The starting design is a 66-residue minibinder that lays helices 1 and 3 across a surface made mostly of strands. Its target is a Marinilabiliaceae protein annotated as chemotaxis sensor kinase CheA/purine-binding chemotaxis protein CheW.

Target sequence: MESYLTFRLAKEVFAIHVSRVLEIREYEQPKPVPKQSVFLAGLLEFREEVIPVIDTGIKFNLGSVKLSKNSVFVVLNLESGQGNYRVAILVDSVSDVIEVEEKALKPIQQEYKPGYVDGLFKFENDFILVLDPDKVFTDKEVIEMNKIVSIAKEQWSS

Starting design: SERNRIFEIIFDIVKYGIENVSELSPEERQALLEEMKSLISRIENPPLKRFFERFYRFMERFFARN

Folding the sequences together gives this model.
């Protein structure tokens, strides 16, 4: 049995393993940065760190997140070839925490299978897309985000 | 602020409980659940309060099963 946090983006429901979630925060406007990627919405302070904020709707090609009272940041701890890093993903809403047996996870039978989707499971009349969050960002993207964070930290400290 | 600290502590409780479930006594598990419930009662944002109430019930089921 594995434990997942579920969240919504547009018409889709996604799941991330709970061990990867550090916090859920109410929406606040991220501090702006010079754009390097269209999915980078800005920066956020988290536990005395500066972390990138990702428009997850843009990152997943589902259209920009439409802000509402339900909009939240999900703060994640991720792994890359560059080591651990943290991001805040902006999502339409968080939904639930559920337990799923590993054998209940089914491969996606359609052509739509981004590398960061491990599979799906059916819940009621909906599909829930299970993410491997370490595959959401390429190593190049992680390097670029780290550079942006470093520059911003110098400016905020000054 | 204090509001951000509530959410942070709830997640820390959950991660600690999941990571250490095999080493936690029934009394320790109950103490974690009571602390979590107390923190959730202080949440003012209704969608987040409802989500964290589901999170609390998830932890109850998780402890009952392990």
């Amino acid at each position: 049995m594995e434990s997942y946090l579920t969240f919504r983006l547009a018409k889709e429901v996604f799941a991330i393993h709970v061990s990867r979630v550090l916090e859920i925060r109410e929406y606040e406007q991220p501090k702006p940065v010079p754009k390097q990627s269209v999915f980078l919405a800005g920066l956020l302070e988290f536990r005395e760190e500066v972390i990138p904020v990702i428009d997850t709707g843009i990152k997943f090609n589902l259209g920009s997140v439409k802000l509402s009272k339900n909009s939240v940041f999900v703060v994640l701890n991720l792994e890359s070839g560059q080591g651990n890093y943290r991001v805040a993903i902006l999502v339409d809403s968080v939904s639930d925490v559920i337990e799923v047996e590993e054998k209940a996870l089914k491969p996606i039978q359609q052509e739509y299978k981004p590398g960061y989707v491990d599979g799906l499971f059916k819940f009621e009349n909906d599909f829930i897309l299970v993410l491997d969050p370490d595959k959401v960002f390429t190593d190049k993207e992680v390097i670029e985000m780290n550079k942006i964070v470093s520059i911003a930290k110098e400016q905020w400290s000054s | 602020s204090e509001r951000n600290r509530i959410f942070e502590i709830i997640f820390d409780i959950v991660k600690y409980g999941i990571e250490n479930v095999s080493e936690l006594s029934p009394e320790e598990r109950q103490a974690l659940l009571e602390e979590m419930k107390s923190l959730i009662s202080r949440i003012e944002n209704p969608p987040l309060k409802r989500f964290f109430e589901r999170f609390y019930r998830f932890m109850e089921r998780f402890f009952a099963r392990n």

All structures and outcomes here are computed, with each replacement judged from a predicted interface and nothing measured.

On helix 1, Phe11 rests against target Leu5 and residues 21 to 24, Arg3 and Phe7 meet target Glu26, and Glu8 and Asp12 pair with target Arg47. On helix 3, Phe51, Phe55 and Phe58 gather around target Val97, while Arg54 and Arg65 form salt bridges to target Asp96 and Glu99, respectively. Each candidate is built from and compared with the incumbent, the best design so far.

Is it correct to say that the E8K and F11W candidate outperforms the starting design in predicted binding?

Result: Correct, by a wide margin, and it becomes the incumbent. The larger Trp11 reaches target Val18 and Val97 and hydrogen-bonds to the backbone of target Val21, which a phenylalanine ring cannot do. Lys8 removes a like-charge pairing with target Glu23 but creates one with target Arg47, where a salt bridge stood. The replacements arrive together, so neither takes sole credit.

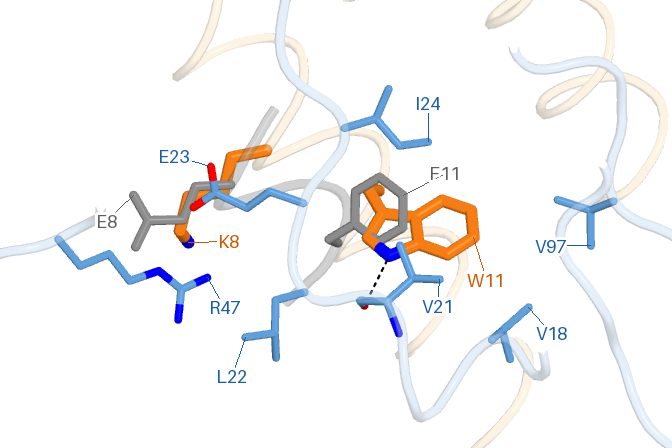
F11W and E8K near target Val21, Glu23 and Arg47, with old side chains gray, new ones orange and target residues blue. The close-ups each come from a single predicted structure, whose polar contacts are dashed; the text follows the consensus of the predictions, so the two can differ.

Does the F7R and W11R candidate improve predicted binding?

Result: No, it is a large regression. Phe7 lies against target Glu26 and Trp11 covers a nonpolar patch, but with both arginines the binder cannot be placed reliably. The cost of burying a charge in that patch is one plausible cause.

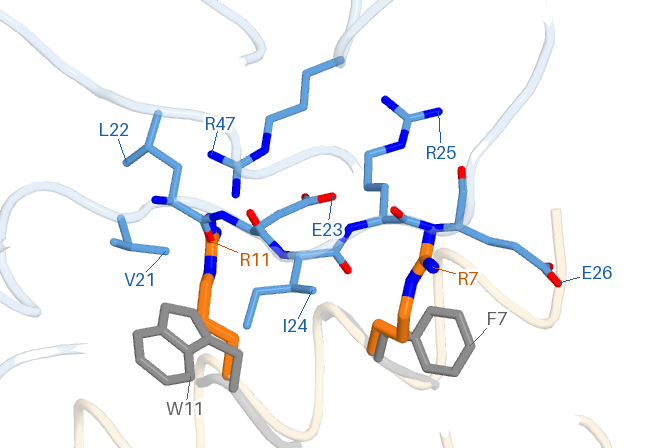
W11R and F7R laid onto the earlier design's pose, near target Val21, Ile24 and Glu26.

Should I expect K8L to leave binding intact, or change it?

Result: Expect a large change for the worse. Leu8 still touches target Glu23 and now leans on target Arg47, while binder Trp11 loses target Leu5. A positive charge beside that glutamate may be worth more than relief from repulsion by the arginine.

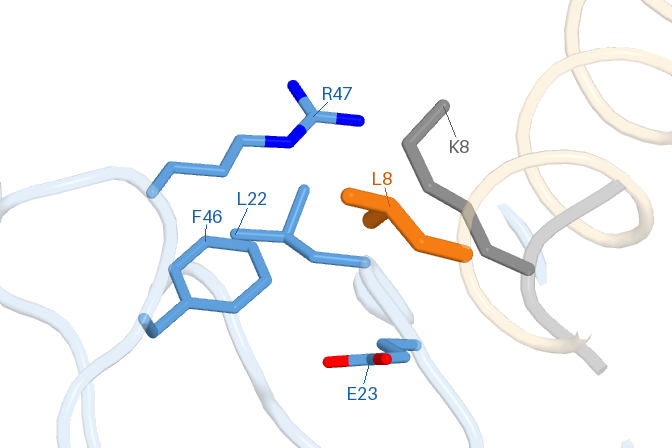
K8L beside target Glu23 and Arg47.

Does R54K reduce predicted binding?

Result: Yes, sharply. Lys54 keeps the positive charge and lies against target Asp96, but the hydrogen bond to the backbone of target Ser95 disappears. Arginine's longer reach and branched hydrogen-bonding tip probably matter more than charge alone.

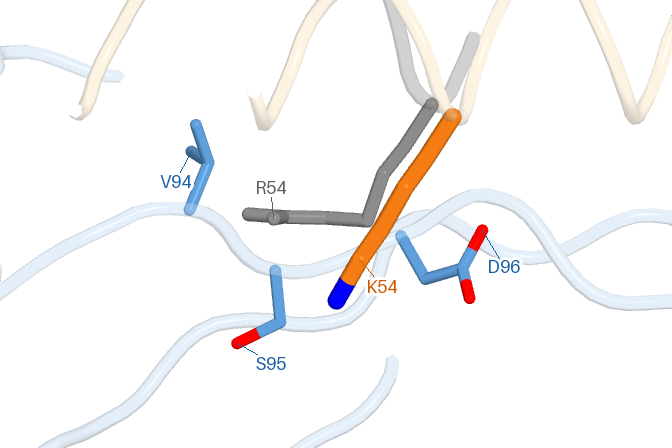
R54K beside target Val94, Ser95 and Asp96.

Is it correct to say that K15I outperforms the incumbent in modelled binding?

Result: Incorrect; it underperforms. Lys15 hydrogen-bonds to the backbone of target Val21, whereas Ile15 offers a nonpolar contact with target Val18. The new packing apparently does not repay the lost bond.

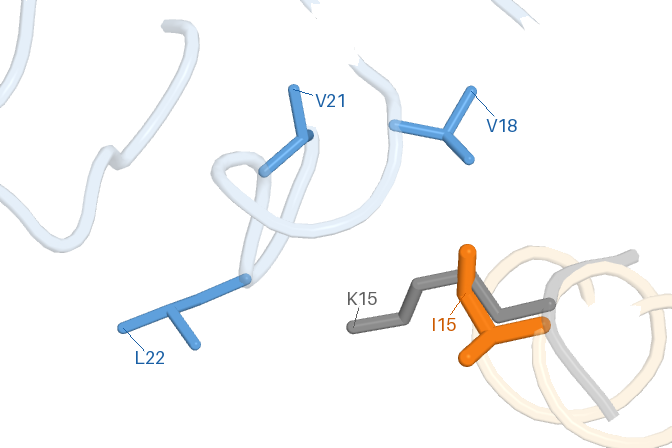
K15I beside target Val18, Val21 and Leu22.

Does P47A represent an improvement in predicted binding?

Result: Yes, and this candidate becomes the incumbent. Near the start of helix 3, Pro47 touches target Lys69 and Asn70, and Ala47 keeps only the latter. Binder Asn45 switches its hydrogen bond from target Glu26 to the backbone of target Lys69. Removing proline's rigid ring may let the neighbouring loop settle more favorably.

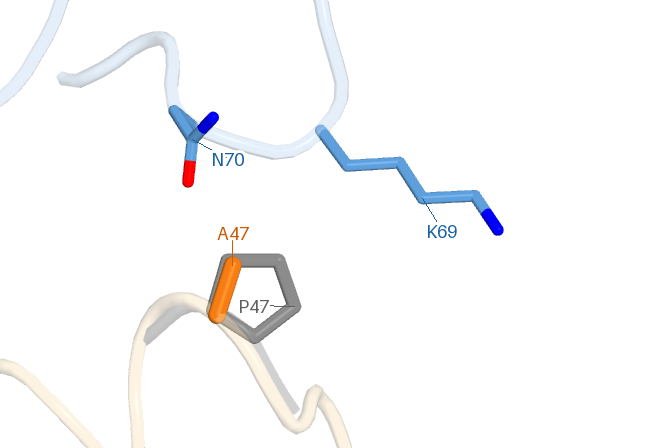
P47A beside target Lys69 and Asn70.

Should I expect N4Q with W11F to leave binding intact, or change it?

Result: The prediction changes, much for the worse. The longer Gln4 loses the hydrogen bond from Asn4 to the backbone of target Glu26 and only grazes that region. Phe11 keeps target Val21 and Ile24 but gives up its backbone bond and target Leu5, Val18 and Val97. Either replacement could account for the decline.

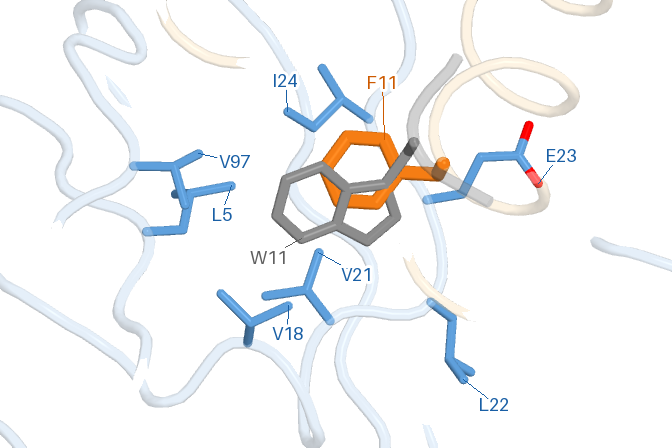
W11F among target Leu5, Val18, Val21, Ile24 and Val97.

Does W11E with R65F reduce modelled binding?

Result: Yes, severely. No dependable arrangement of the complex emerges, so the new contacts are unknown. Glu11 would bring a charge to the nonpolar patch, and Phe65 cannot keep the salt bridge from Arg65 to target Glu99. Both may contribute.

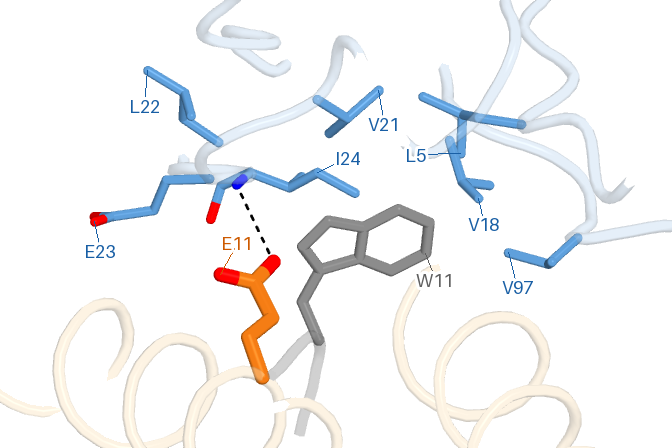
W11E among target Leu5, Val21, Glu23 and Ile24.

Is it correct to say that F7L outperforms the incumbent in predicted binding?

Result: Incorrect; performance is on par, and Phe7 stays. Leu7 rests on target Arg25 instead of Glu26, and contacts elsewhere are both gained and lost. This helix 1 position seems able to do without an aromatic ring.

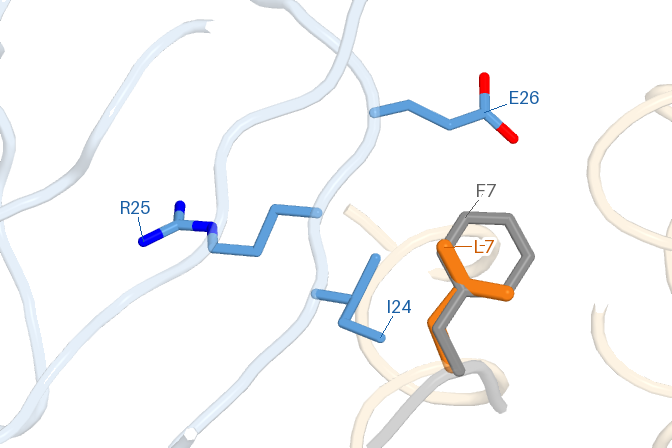
F7L beside target Ile24, Arg25 and Glu26.

Does F62A improve computed binding?

Result: No, it is a large regression. Phe62, late in helix 3, lies against target Glu99, whereas the small Ala62 makes no lasting contact. Among other shifts, binder Trp11 loses target Val97 and binder Ile18 loses target Ser3, suggesting that the ring helps seat more than its own helix.

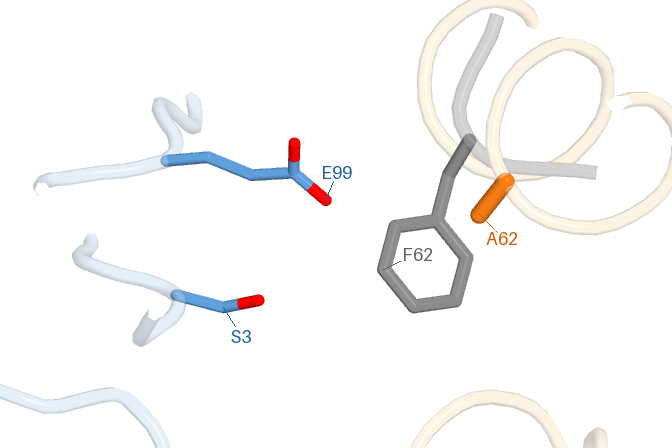
F62A near target Ser3 and Glu99.

Should I expect I18L to leave binding intact, or change it?

Result: Expect it to become much worse. Ile18 on helix 1 sits against target Ser3, but Leu18 only brushes target Ser3 and Val18. Binder Trp11 also trades target Leu5 and Val97 for Leu22. The old and new side chains are the same size, so the position of the branch probably decides the fit.

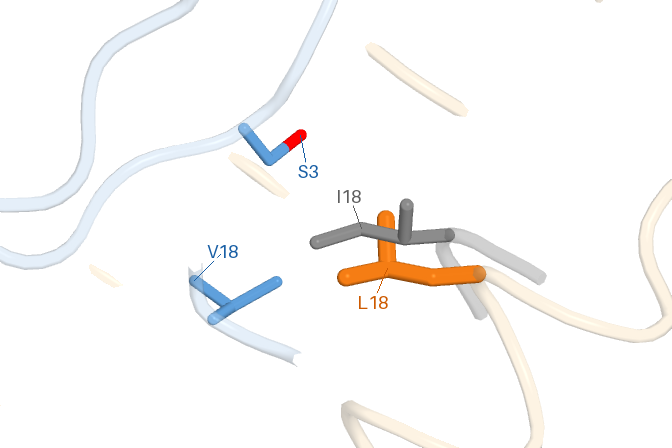
I18L near target Ser3 and Val18.

Does W11Q reduce predicted binding?

Result: Yes, greatly. The binder no longer finds a trustworthy position on the target, and here the replacement of Trp11 is the only change. Glutamine can donate a hydrogen bond, but it likely lacks the broad nonpolar face needed to cover the patch.

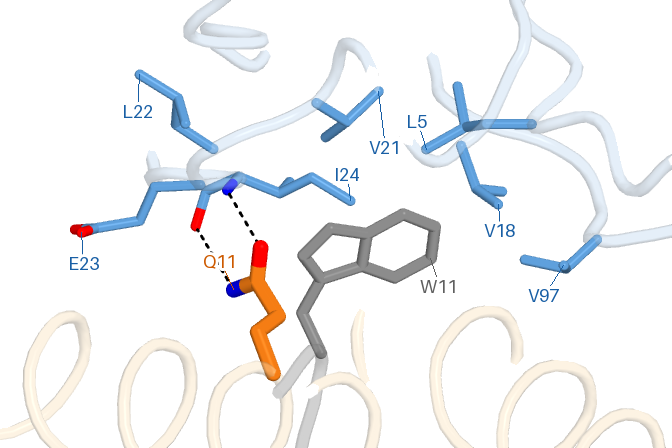
W11Q among target Leu5, Val18, Val21, Ile24 and Val97.

Is it correct to say that W11M outperforms the incumbent in modelled binding?

Result: Incorrect; it falls far short. Met11 touches only target Val21 and makes no backbone bond, and binder Asn4 and Asn45 lose their bonds to the target backbone too. Being nonpolar seems insufficient without tryptophan's wide, rigid ring and its NH donor.

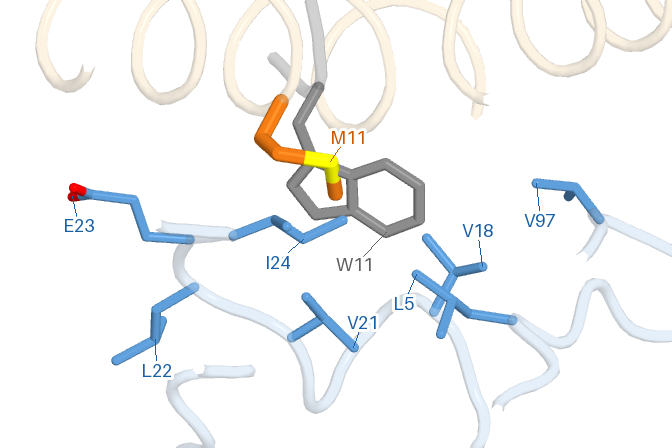
W11M among target Leu5, Val18, Val21, Ile24 and Val97.

Does the F52Y and R54M candidate represent an improvement in predicted binding?

Result: No, a regression. Phe52 on helix 3 hardly reaches target Ile24, while Tyr52 hydrogen-bonds to its backbone. Met54 stays against target Asp96 but loses the backbone bond to target Ser95, and helix 1 contacts rearrange. Losing that bond may hurt here as with R54K, though the tyrosine's own effect cannot be separated.

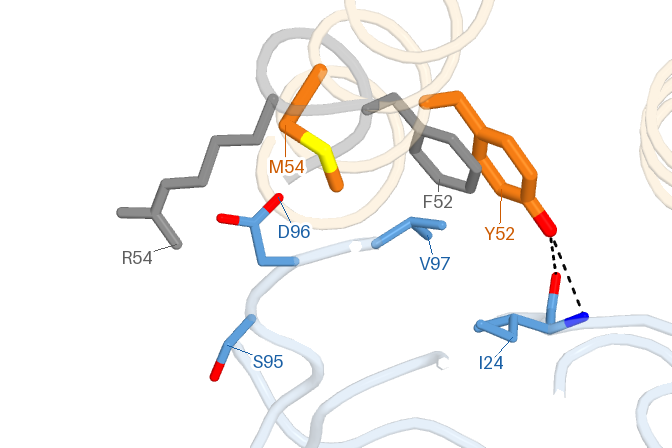
R54M and F52Y near target Ile24, Ser95 and Asp96.

Should I expect R3V to leave binding intact, or change it?

Result: Expect a change for the better, and this candidate becomes the incumbent. Val3 keeps contact with target Glu26 despite losing the salt bridge. Binder Phe7 gains target Ile24 and Arg25, and binder Ala47 gains target Lys69, although binder Leu48 leaves target Glu26. A compact side chain may let the start of helix 1 fit more closely.

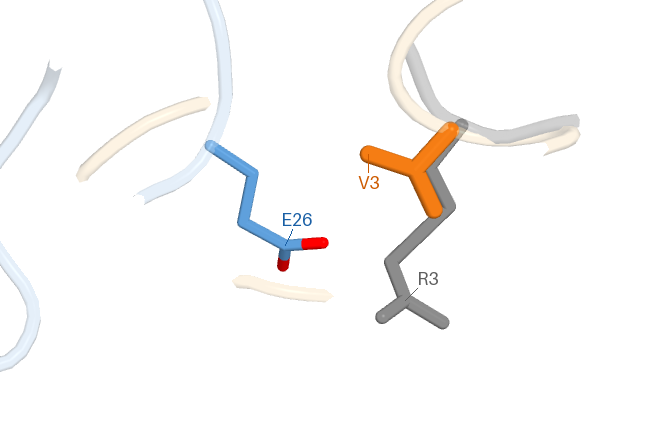
R3V beside target Glu26.

Does N45T reduce predicted binding?

Result: No, it holds about level, and the incumbent keeps Asn45. In the binder's loop, Thr45 only skims target Lys69 and loses the hydrogen bond to its backbone. That bond therefore appears dispensable, which cautions against using it to explain the gain from P47A.

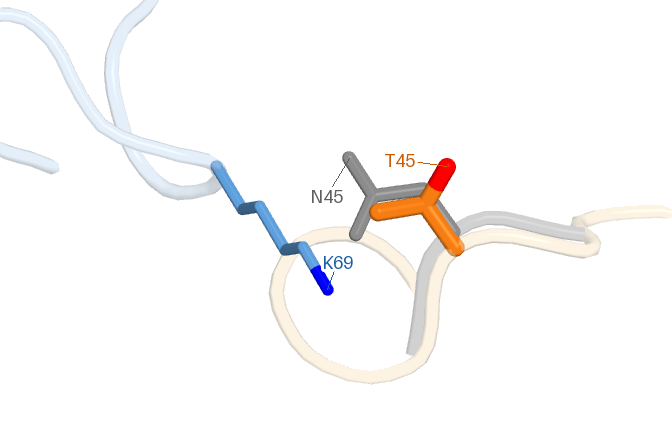
N45T beside target Lys69.

The best design overall carries R3V, E8K, F11W and P47A. It is predicted to bind far better than the start, and its interface is modelled with confidence.

Final design: SEVNRIFKIIWDIVKYGIENVSELSPEERQALLEEMKSLISRIENPALKRFFERFYRFMERFFARN

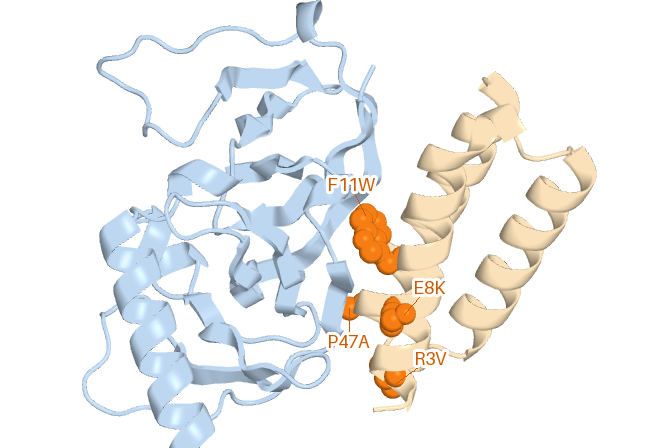
The whole final complex, with the target pale blue, the binder pale orange and side chains that differ from the start as orange spheres.

What does this target want from a binder?

The predictions most consistently favor tryptophan at binder position 11, covering target Leu5, Val18, Val21, Ile24 and Val97 while bonding to the backbone of target Val21. Around it on helix 1, they favor Lys8 beside target Glu23, Lys15 as another donor to the backbone, beta-branched Ile18 against target Ser3, and compact Val3. Binder Asn4 adds a further backbone bond, though its value is not isolated.

On helix 3, they favor alanine over proline at position 47, Arg54 reaching the backbone of target Ser95, and bulky Phe62 against target Glu99. Binder Phe51, Phe55 and Phe58 line the same strand and Arg65 supplies a salt bridge, but none is tested alone. Binder positions 7 and 45 tolerate leucine and threonine, respectively.

The predictions argue against smaller or charged residues at binder position 11, against trimming Phe62 to alanine, and against trading Lys8 or Lys15 for a nonpolar side chain. Even replacements as conservative as I18L and R54K carry a large predicted cost, so shape and hydrogen-bond geometry deserve as much attention as charge and size.